# Tuning a minibinder against an XRE family regulator

The target was an XRE family transcriptional regulator from Allomeiothermus silvanus.

Target sequence: MYTMAASAGQIEYHFGKFLRHIREKYKFTQEDVARIIDKSTAYVSNAENGKLGADKIAAIIEAFIDHFLS

Starting binder: SRAERNAALLRAIVRPLSDFLDEIIEQSGGSPEGRAVVRFFIDAMVRQLVKKGRTDLLSPLTPEQQAVAREVVPEARAELAA

Co-folded model of the target and the binder:
Amino acid sequence: MYTMAASAGQIEYHFGKFLRHIREKYKFTQEDVARIIDKSTAYVSNAENGKLGADKIAAIIEAFIDHFLS
Amino acid sequence: SRAERNAALLRAIVRPLSDFLDEIIEQSGGSPEGRAVVRFFIDAMVRQLVKKGRTDLLSPLTPEQQAVAREVVPEARAELAA
């Protein structure tokens, strides 16, 4: 099992993988994502690597929706 | 228009999100923990879409995922009205 372990960080881990997958699918850079959510590229990198807490992940989801529906 | 293109893009992202949520359930064997993770993502997305009046963008979700979203919608509307 290659990293899908049930742990306290499951939300963070899954979101990081999804964010990277979508970013690469649409050929966005981390800088593009950072601009969309009004954060630094380091913040985006941390999110993709599962280093941000669940509360910050919810805020990223909200910021994406705000950006595209504004 | 830009607004139509942006909404279409967001809807297009919901489709692979739905697939990803299903994978979480499958890999967890349908465990309560896996379902809680799925609920977290649906909850965050639905709450914001209710605020924007665009829950129509949830149509790519599977029927099971839409059932979870329907549980969240009344809670989100109550919060918005408060």
């Amino acid at each position: 099992m290659y990293t899908m372990a049930a742990s306290a960080g499951q939300i963070e881990y899954h979101f990081g993988k999804f964010l990277r997958h979508i970013r690469e699918k649409y050929k966005f850079t981390q800088e593009d994502v950072a601009r969309i959510i009004d954060k630094s590229t380091a913040y985006v990198s941390n999110a993709e690597n599962g280093k941000l807490g669940a509360d910050k992940i919810a805020a990223i989801i909200e910021a994406f929706i705000d950006h595209f529906l504004s | 228009s830009r607004a139509e293109r942006n909404a279409a893009l967001l809807r297009a992202i919901v489709r692979p999100l739905s697939d990803f949520l299903d994978e979480i359930i499958e890999q967890s064997g349908g465990s309560p923990e896996g379902r809680a993770v799925v609920r977290f993502f649906i909850d965050a997305m639905v709450r914001q879409l209710v605020k924007k009046g665009r829950t129509d963008l949830l149509s790519p979700l599977t029927p099971e995922q839409q059932a979870v979203a329907r549980e969240v919608v009344p809670e989100a509307r109550a919060e918005l009205a408060a």

All structures and binding effects described here came from computation, not from measurement.

## Helix 1 and the target's C-terminal end

Round 1 made N6->D in the binder's first helix, where the asparagine had rested against target F68. Predicted affinity was about the same, and the starting design stayed. The aspartate only grazed target L69, while nearby binder residues traded contacts: A8 and L9 gained some, and L10 and I13 lost some. These shifts may have offset one another.

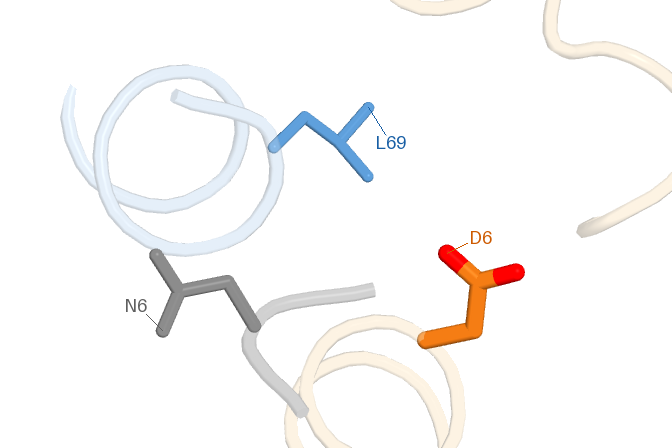
N6->D near target L69, with the old binder laid onto the new pose, the old side chain gray, the new one orange and the target's residues blue. These views use one predicted model apiece and draw its polar contacts as dashes; the text counts only contacts that most of the models share.

In round 2, L10->A shortened a leucine that lay against target I65, F68 and L69. Predicted affinity was lower. Alanine kept just a faint contact with L69, probably because a methyl group cannot cover this hydrophobic patch as leucine did.

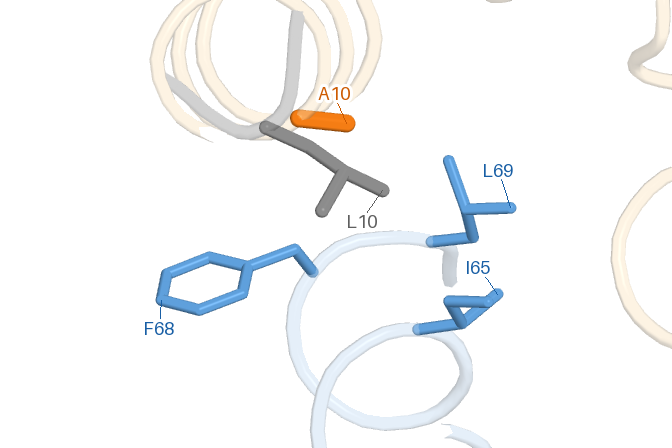
L10->A with target I65, F68 and L69.

## Around target H14

Round 3 tested I24->F, farther along helix 1, where isoleucine sat against target H14. The result was a much lower predicted affinity. The ring still touched H14 and also reached target Q10, so lost contacts do not explain the drop. Phenylalanine may have been too bulky to fit comfortably.

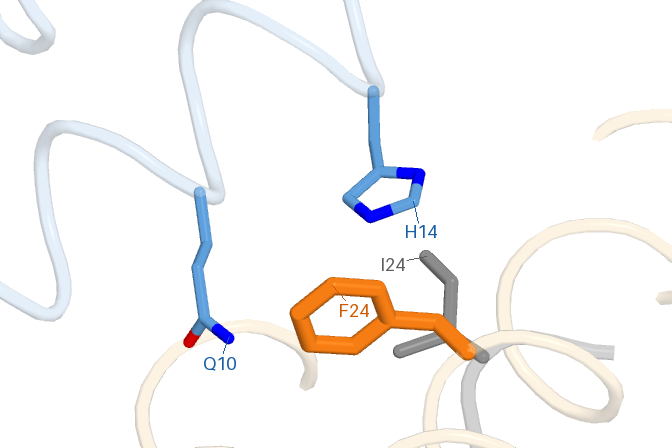
I24->F beside target Q10 and H14.

Round 4 removed the same side chain from target H14 with I24->G. Predicted affinity was far lower than for the starting design. Glycine made no lasting contact, and more distant pairings were lost too, including binder I13 with target Y26. Glycine likely left a gap, and its flexibility may also have weakened the helix.

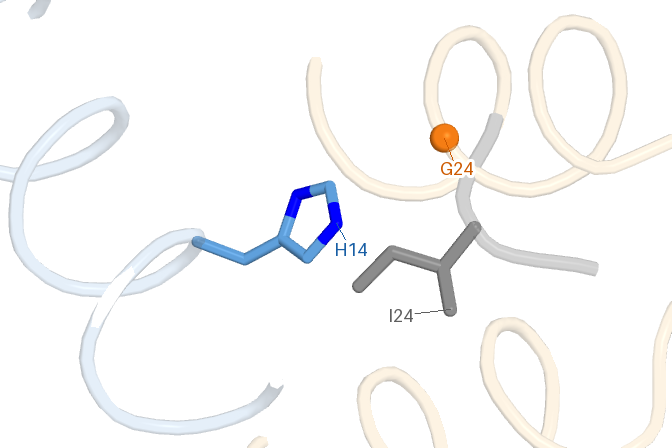
I24->G beside target H14.

Round 5 introduced Q27->E at a helix 1 glutamine that had no consistent partner on the target. Predicted affinity was higher, making this the best design so far, and E27 was carried forward. The glutamate brushed target H14 and K17. Attraction to the positive lysine is a plausible reason, although no salt bridge was seen.

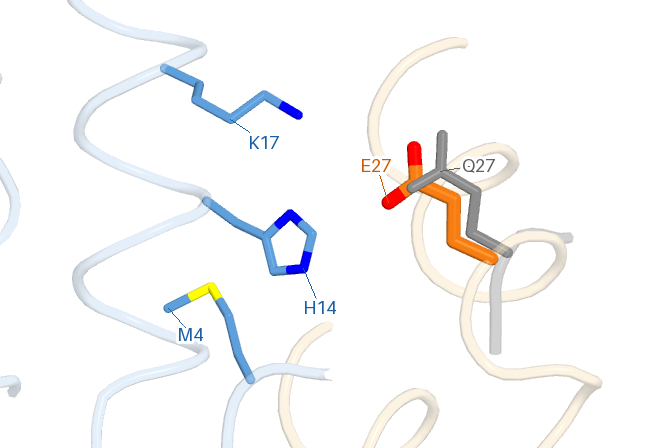
Q27->E with target M4, H14 and K17.

## Nonpolar contacts across the three helices

Round 6 moved to helix 3 with L57->M, replacing a leucine that touched target L69. Predicted affinity hardly changed, and the mutation was not kept. Methionine did not hold that contact, but binder L10 and M45 met target I65, and binder F41 met target I61, perhaps compensating.

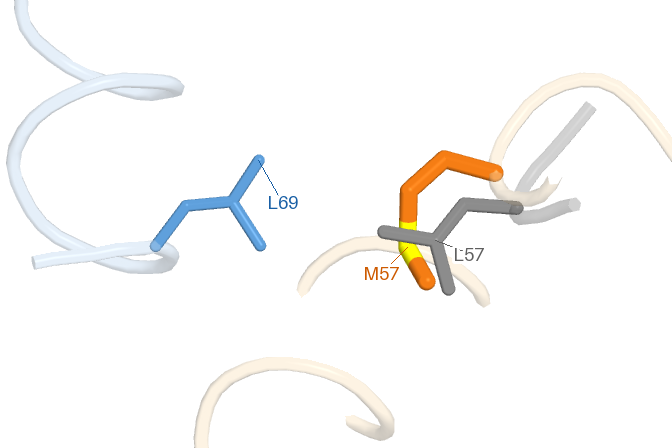
L57->M near target L69.

In round 7, I24->E put a charge in place of the isoleucine lying on target H14. This gave a far lower predicted affinity than the best design so far. The glutamate stayed against H14 and even hydrogen-bonded to it, but that bond may not have repaid the cost of stripping water from a carboxylate. Together with phenylalanine and glycine, it suggested that this site prefers a medium-sized nonpolar side chain.

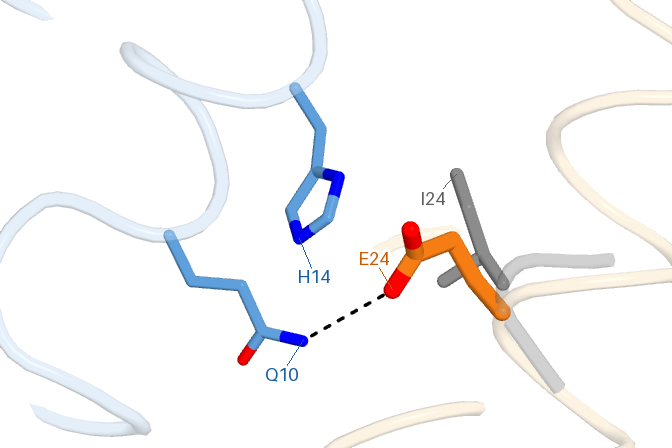
I24->E with target Q10 and H14.

Round 8 made A44->G in helix 2, deleting a methyl group nestled against target A58 and I61. Predicted affinity came out lower. Glycine only skimmed I61, and both the lost packing and a more flexible helix could have contributed.

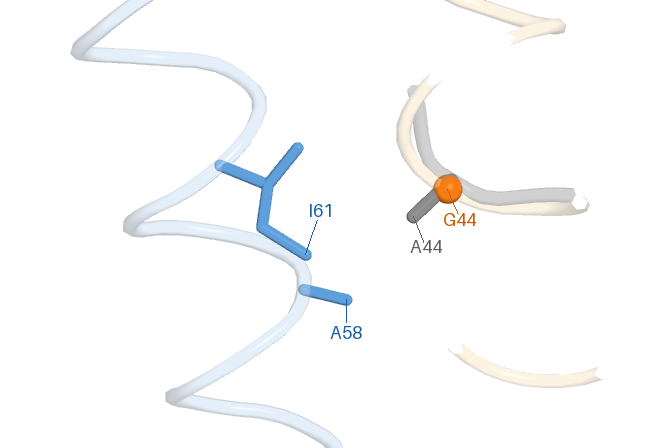
A44->G facing target A58 and I61.

Round 9 repeated L10->A, now in the design carrying E27, where the leucine touched target F68 and L69. Once again, predicted affinity was lower. Alanine had no stable contact, and binder L9 and I13 both left target Y26. Although I13 picked up target F68, this apparently did not replace the leucine's contribution.

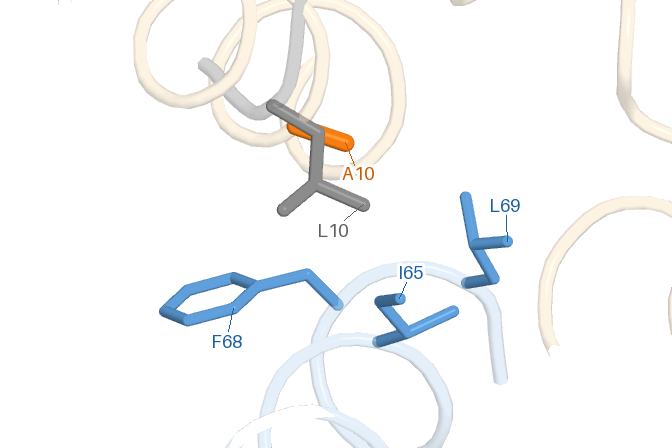
L10->A alongside target I65, F68 and L69.

## The helix 2 face and its helix 1 neighbours

Round 10 combined F20->P + E33->L + F40->L + K52->R. Binder F20 had lain against target H14 and F18, and E33 had grazed target A6 and S7. Binder F40 had covered target I11, A54, I57 and A58, while K52 had touched target L69 and formed a salt bridge with target D66. Predicted affinity was much lower. The binder could not be placed reliably, so its new contacts were unknown. Proline inside a helix is a natural suspect, but no single mutation could be blamed.

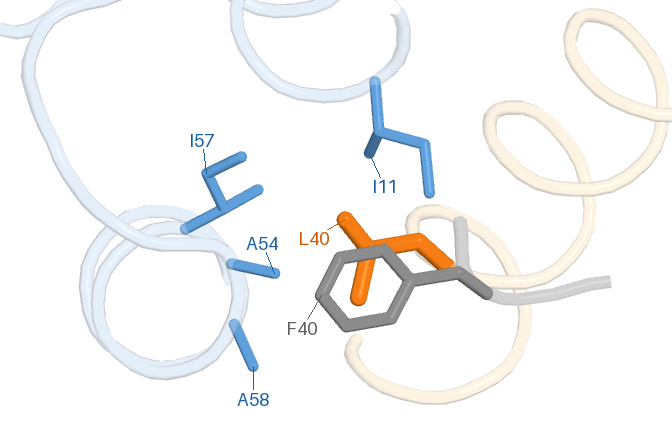
F40->L with target I11, A54, I57 and A58.

Round 11 tried E33->Y alone, at the helix 2 glutamate that lightly touched target A6 and S7. A far lower predicted affinity followed. Tyrosine settled against target Q10, but binder V37 lost that same partner, P16 lost target I22, and Q48 lost its hydrogen bond to target D66. A large ring at this edge may have nudged the whole binder out of position.

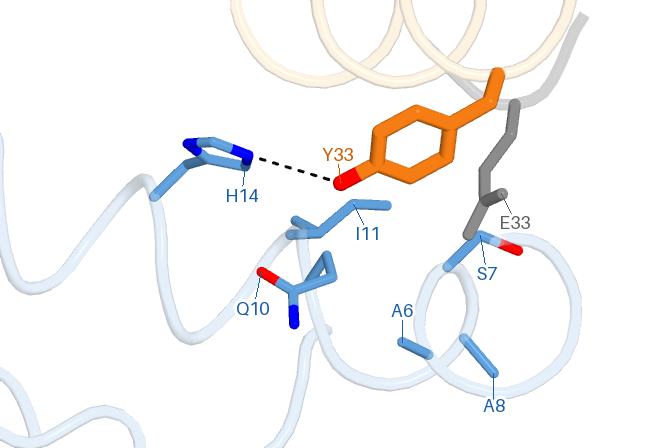
E33->Y among target A6, S7, A8, Q10, I11 and H14.

Round 12 brought together A7->W + L17->M + I24->T + K52->N. Binder A7 had skimmed target L69, L17 had touched target F18, I24 had met target H14, and K52 had contacted target D66 and L69. Predicted affinity was far lower. Tryptophan found no lasting partner, while M17 and T24 kept the old ones. N52 still touched L69 but offered D66 a hydrogen bond instead of a salt bridge. Losing the charge pair or making position 24 more polar could each have mattered, though their effects were not separated.

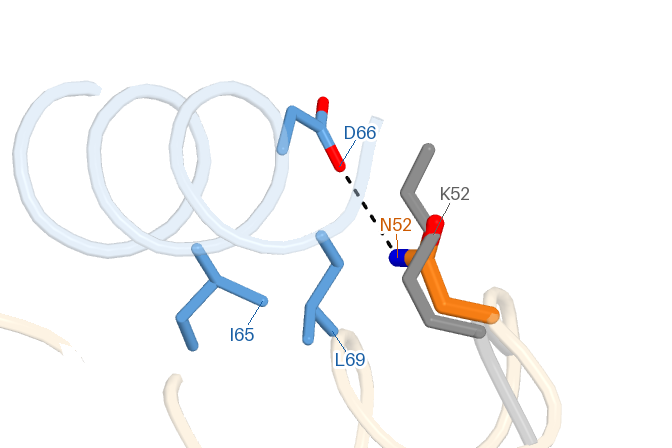
K52->N with target I65, D66 and L69.

Round 13 made P16->L + L17->F + F41->L + L49->R. Binder P16, L17 and L49 had touched target I22, F18 and I65, respectively, and F41 had sat among target I11, H14 and F15. This variant had a much lower predicted affinity. No trustworthy bound arrangement emerged, leaving no contacts to interpret. Placing a charge by target I65 or reshaping the central hydrophobic surface might have been responsible.

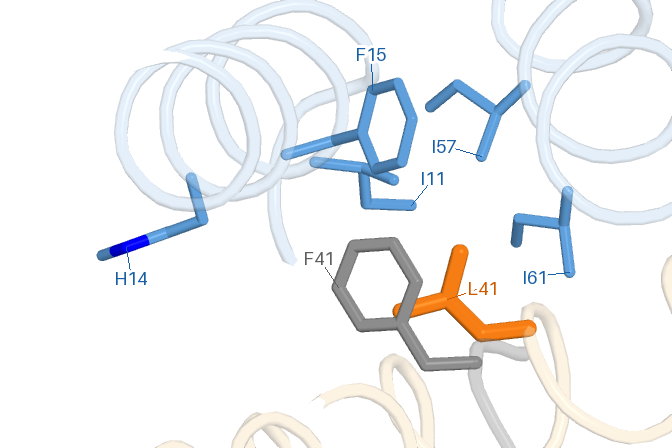
F41->L with target I11, H14, F15, I57 and I61.

## The loop beside target L69

In round 14, R54->K exchanged one positive residue for another where the binder's loop leaned on target L69. Predicted affinity was lower, so the best design so far still carried only Q27->E. Lysine kept the L69 contact. Elsewhere, binder L9 and I13 stopped packing against target Y26, which gained a hydrogen bond to the backbone of binder A12. The cost may therefore have been indirect.

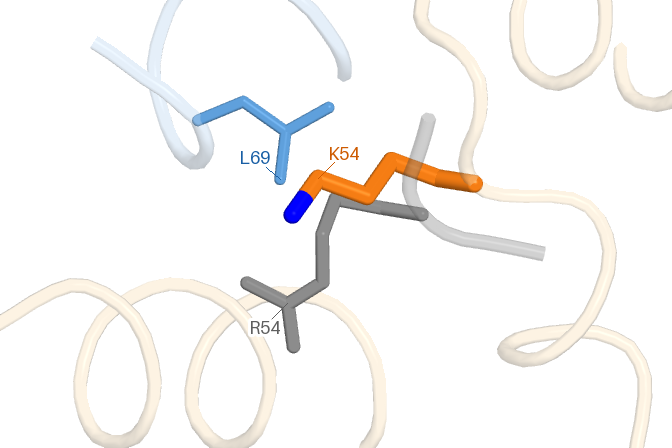
R54->K next to target L69.

## Helix 1 and the target's aromatic residues

Round 15 tested L9->F, at a leucine touching target Y26 and F68. Predicted affinity was higher, and F9 joined E27 in the best design so far. The ring retained both partners and added target F28 and F64. A larger, flat side chain probably filled this aromatic cluster more completely.

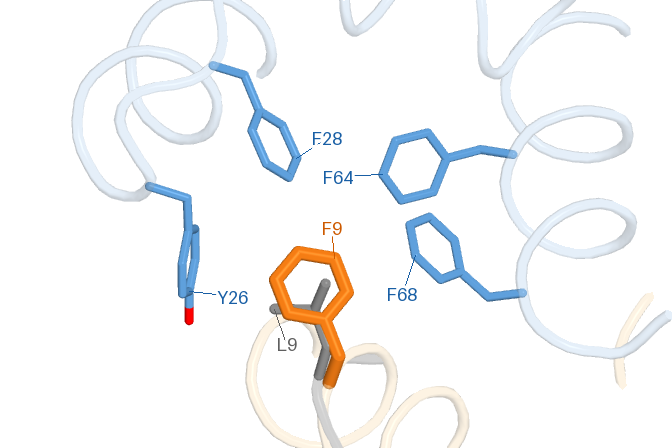
L9->F with target Y26, F28, F64 and F68.

Round 16 applied P16->D + F20->H + L21->M + A44->V. Binder P16 had touched target I22, F20 had met target H14 and F18, and A44 had faced target A58 and I61, while L21 had no regular target contact. Predicted affinity was higher, and all four mutations were carried forward.

Binder D16 lay against target F18, I22, K25 and Y26, forming a salt bridge with K25 and a hydrogen bond with Y26. H20 stayed on target F18 and hydrogen-bonded to the backbone of target H14. V44 kept alanine's partners, M21 remained off the interface, and binder I13 and F41 lost target F64 and I11, respectively. The new polar pairings offer a plausible explanation, but none of these mutations was tested alone.

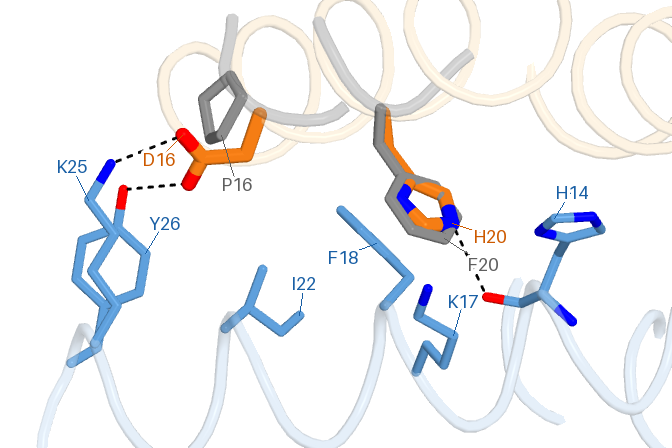
P16->D + F20->H with target H14, K17, F18, I22, K25 and Y26.

Round 17 made N6->K at the asparagine resting on target F68. Predicted affinity was essentially unchanged, so asparagine stayed. Lysine kept the F68 contact and hydrogen-bonded to the backbone of target H67 and S70, while binder L10 lost target F64. Bonds near a chain end, probably exposed to competing water, may have added little.

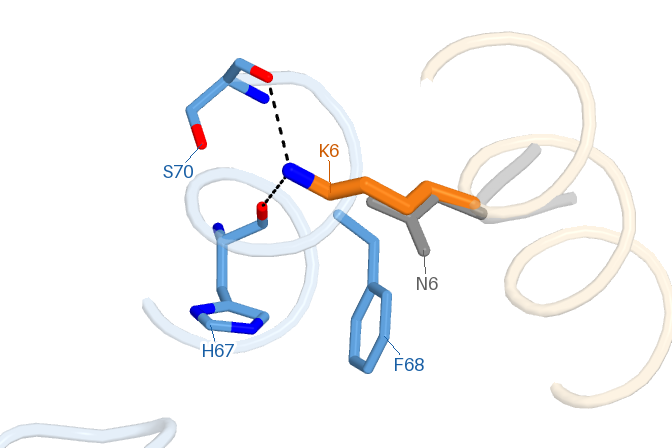
N6->K with target H67, F68 and S70.

## The interface as a whole

The best design overall came from round 16 and carried L9->F + P16->D + F20->H + L21->M + Q27->E + A44->V. Its predicted affinity was far higher than the starting design's, and its interface was modelled with confidence.

Final binder: SRAERNAAFLRAIVRDLSDHMDEIIEESGGSPEGRAVVRFFIDVMVRQLVKKGRTDLLSPLTPEQQAVAREVVPEARAELAA

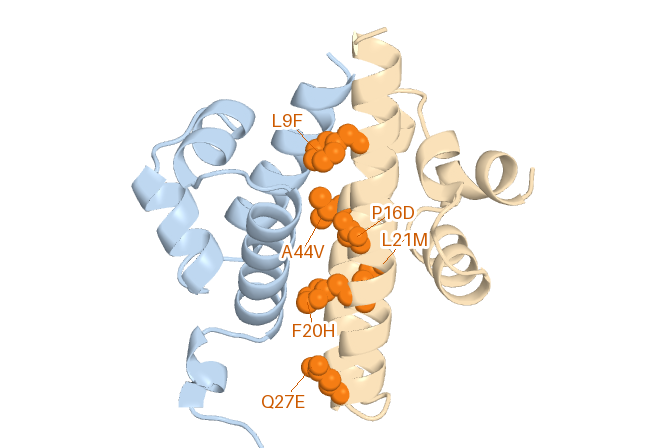
The final complex, with the target pale blue, the binder pale orange and the side chains that differ from the start as orange spheres.

Against this target, the predictions favored a broad hydrophobic face on binder helices 1 and 2. Single mutations supported phenylalanine at position 9 for the target's aromatic cluster, leucine at 10 for its C-terminal patch, and isoleucine at 24 against target H14. Position 44 suited a small nonpolar side chain, alanine or valine. Binder L17, F40, F41 and L49 also lined this face, though they were changed only in groups.

Around that face, the predictions favored complementary charges, most clearly binder E27 near target K17. Binder D16 paired with target K25, K52 with target D66, and H20 with the backbone of target H14, but their separate contributions were not established. Arginine was preferred to lysine at loop position 54.

The predictions argued against glycine at binder positions 24 and 44, alanine at 10, phenylalanine or glutamate at 24, and tyrosine at 33. An extra contact or hydrogen bond did not by itself mean higher predicted affinity: the side chain apparently also had to suit its site in size and polarity.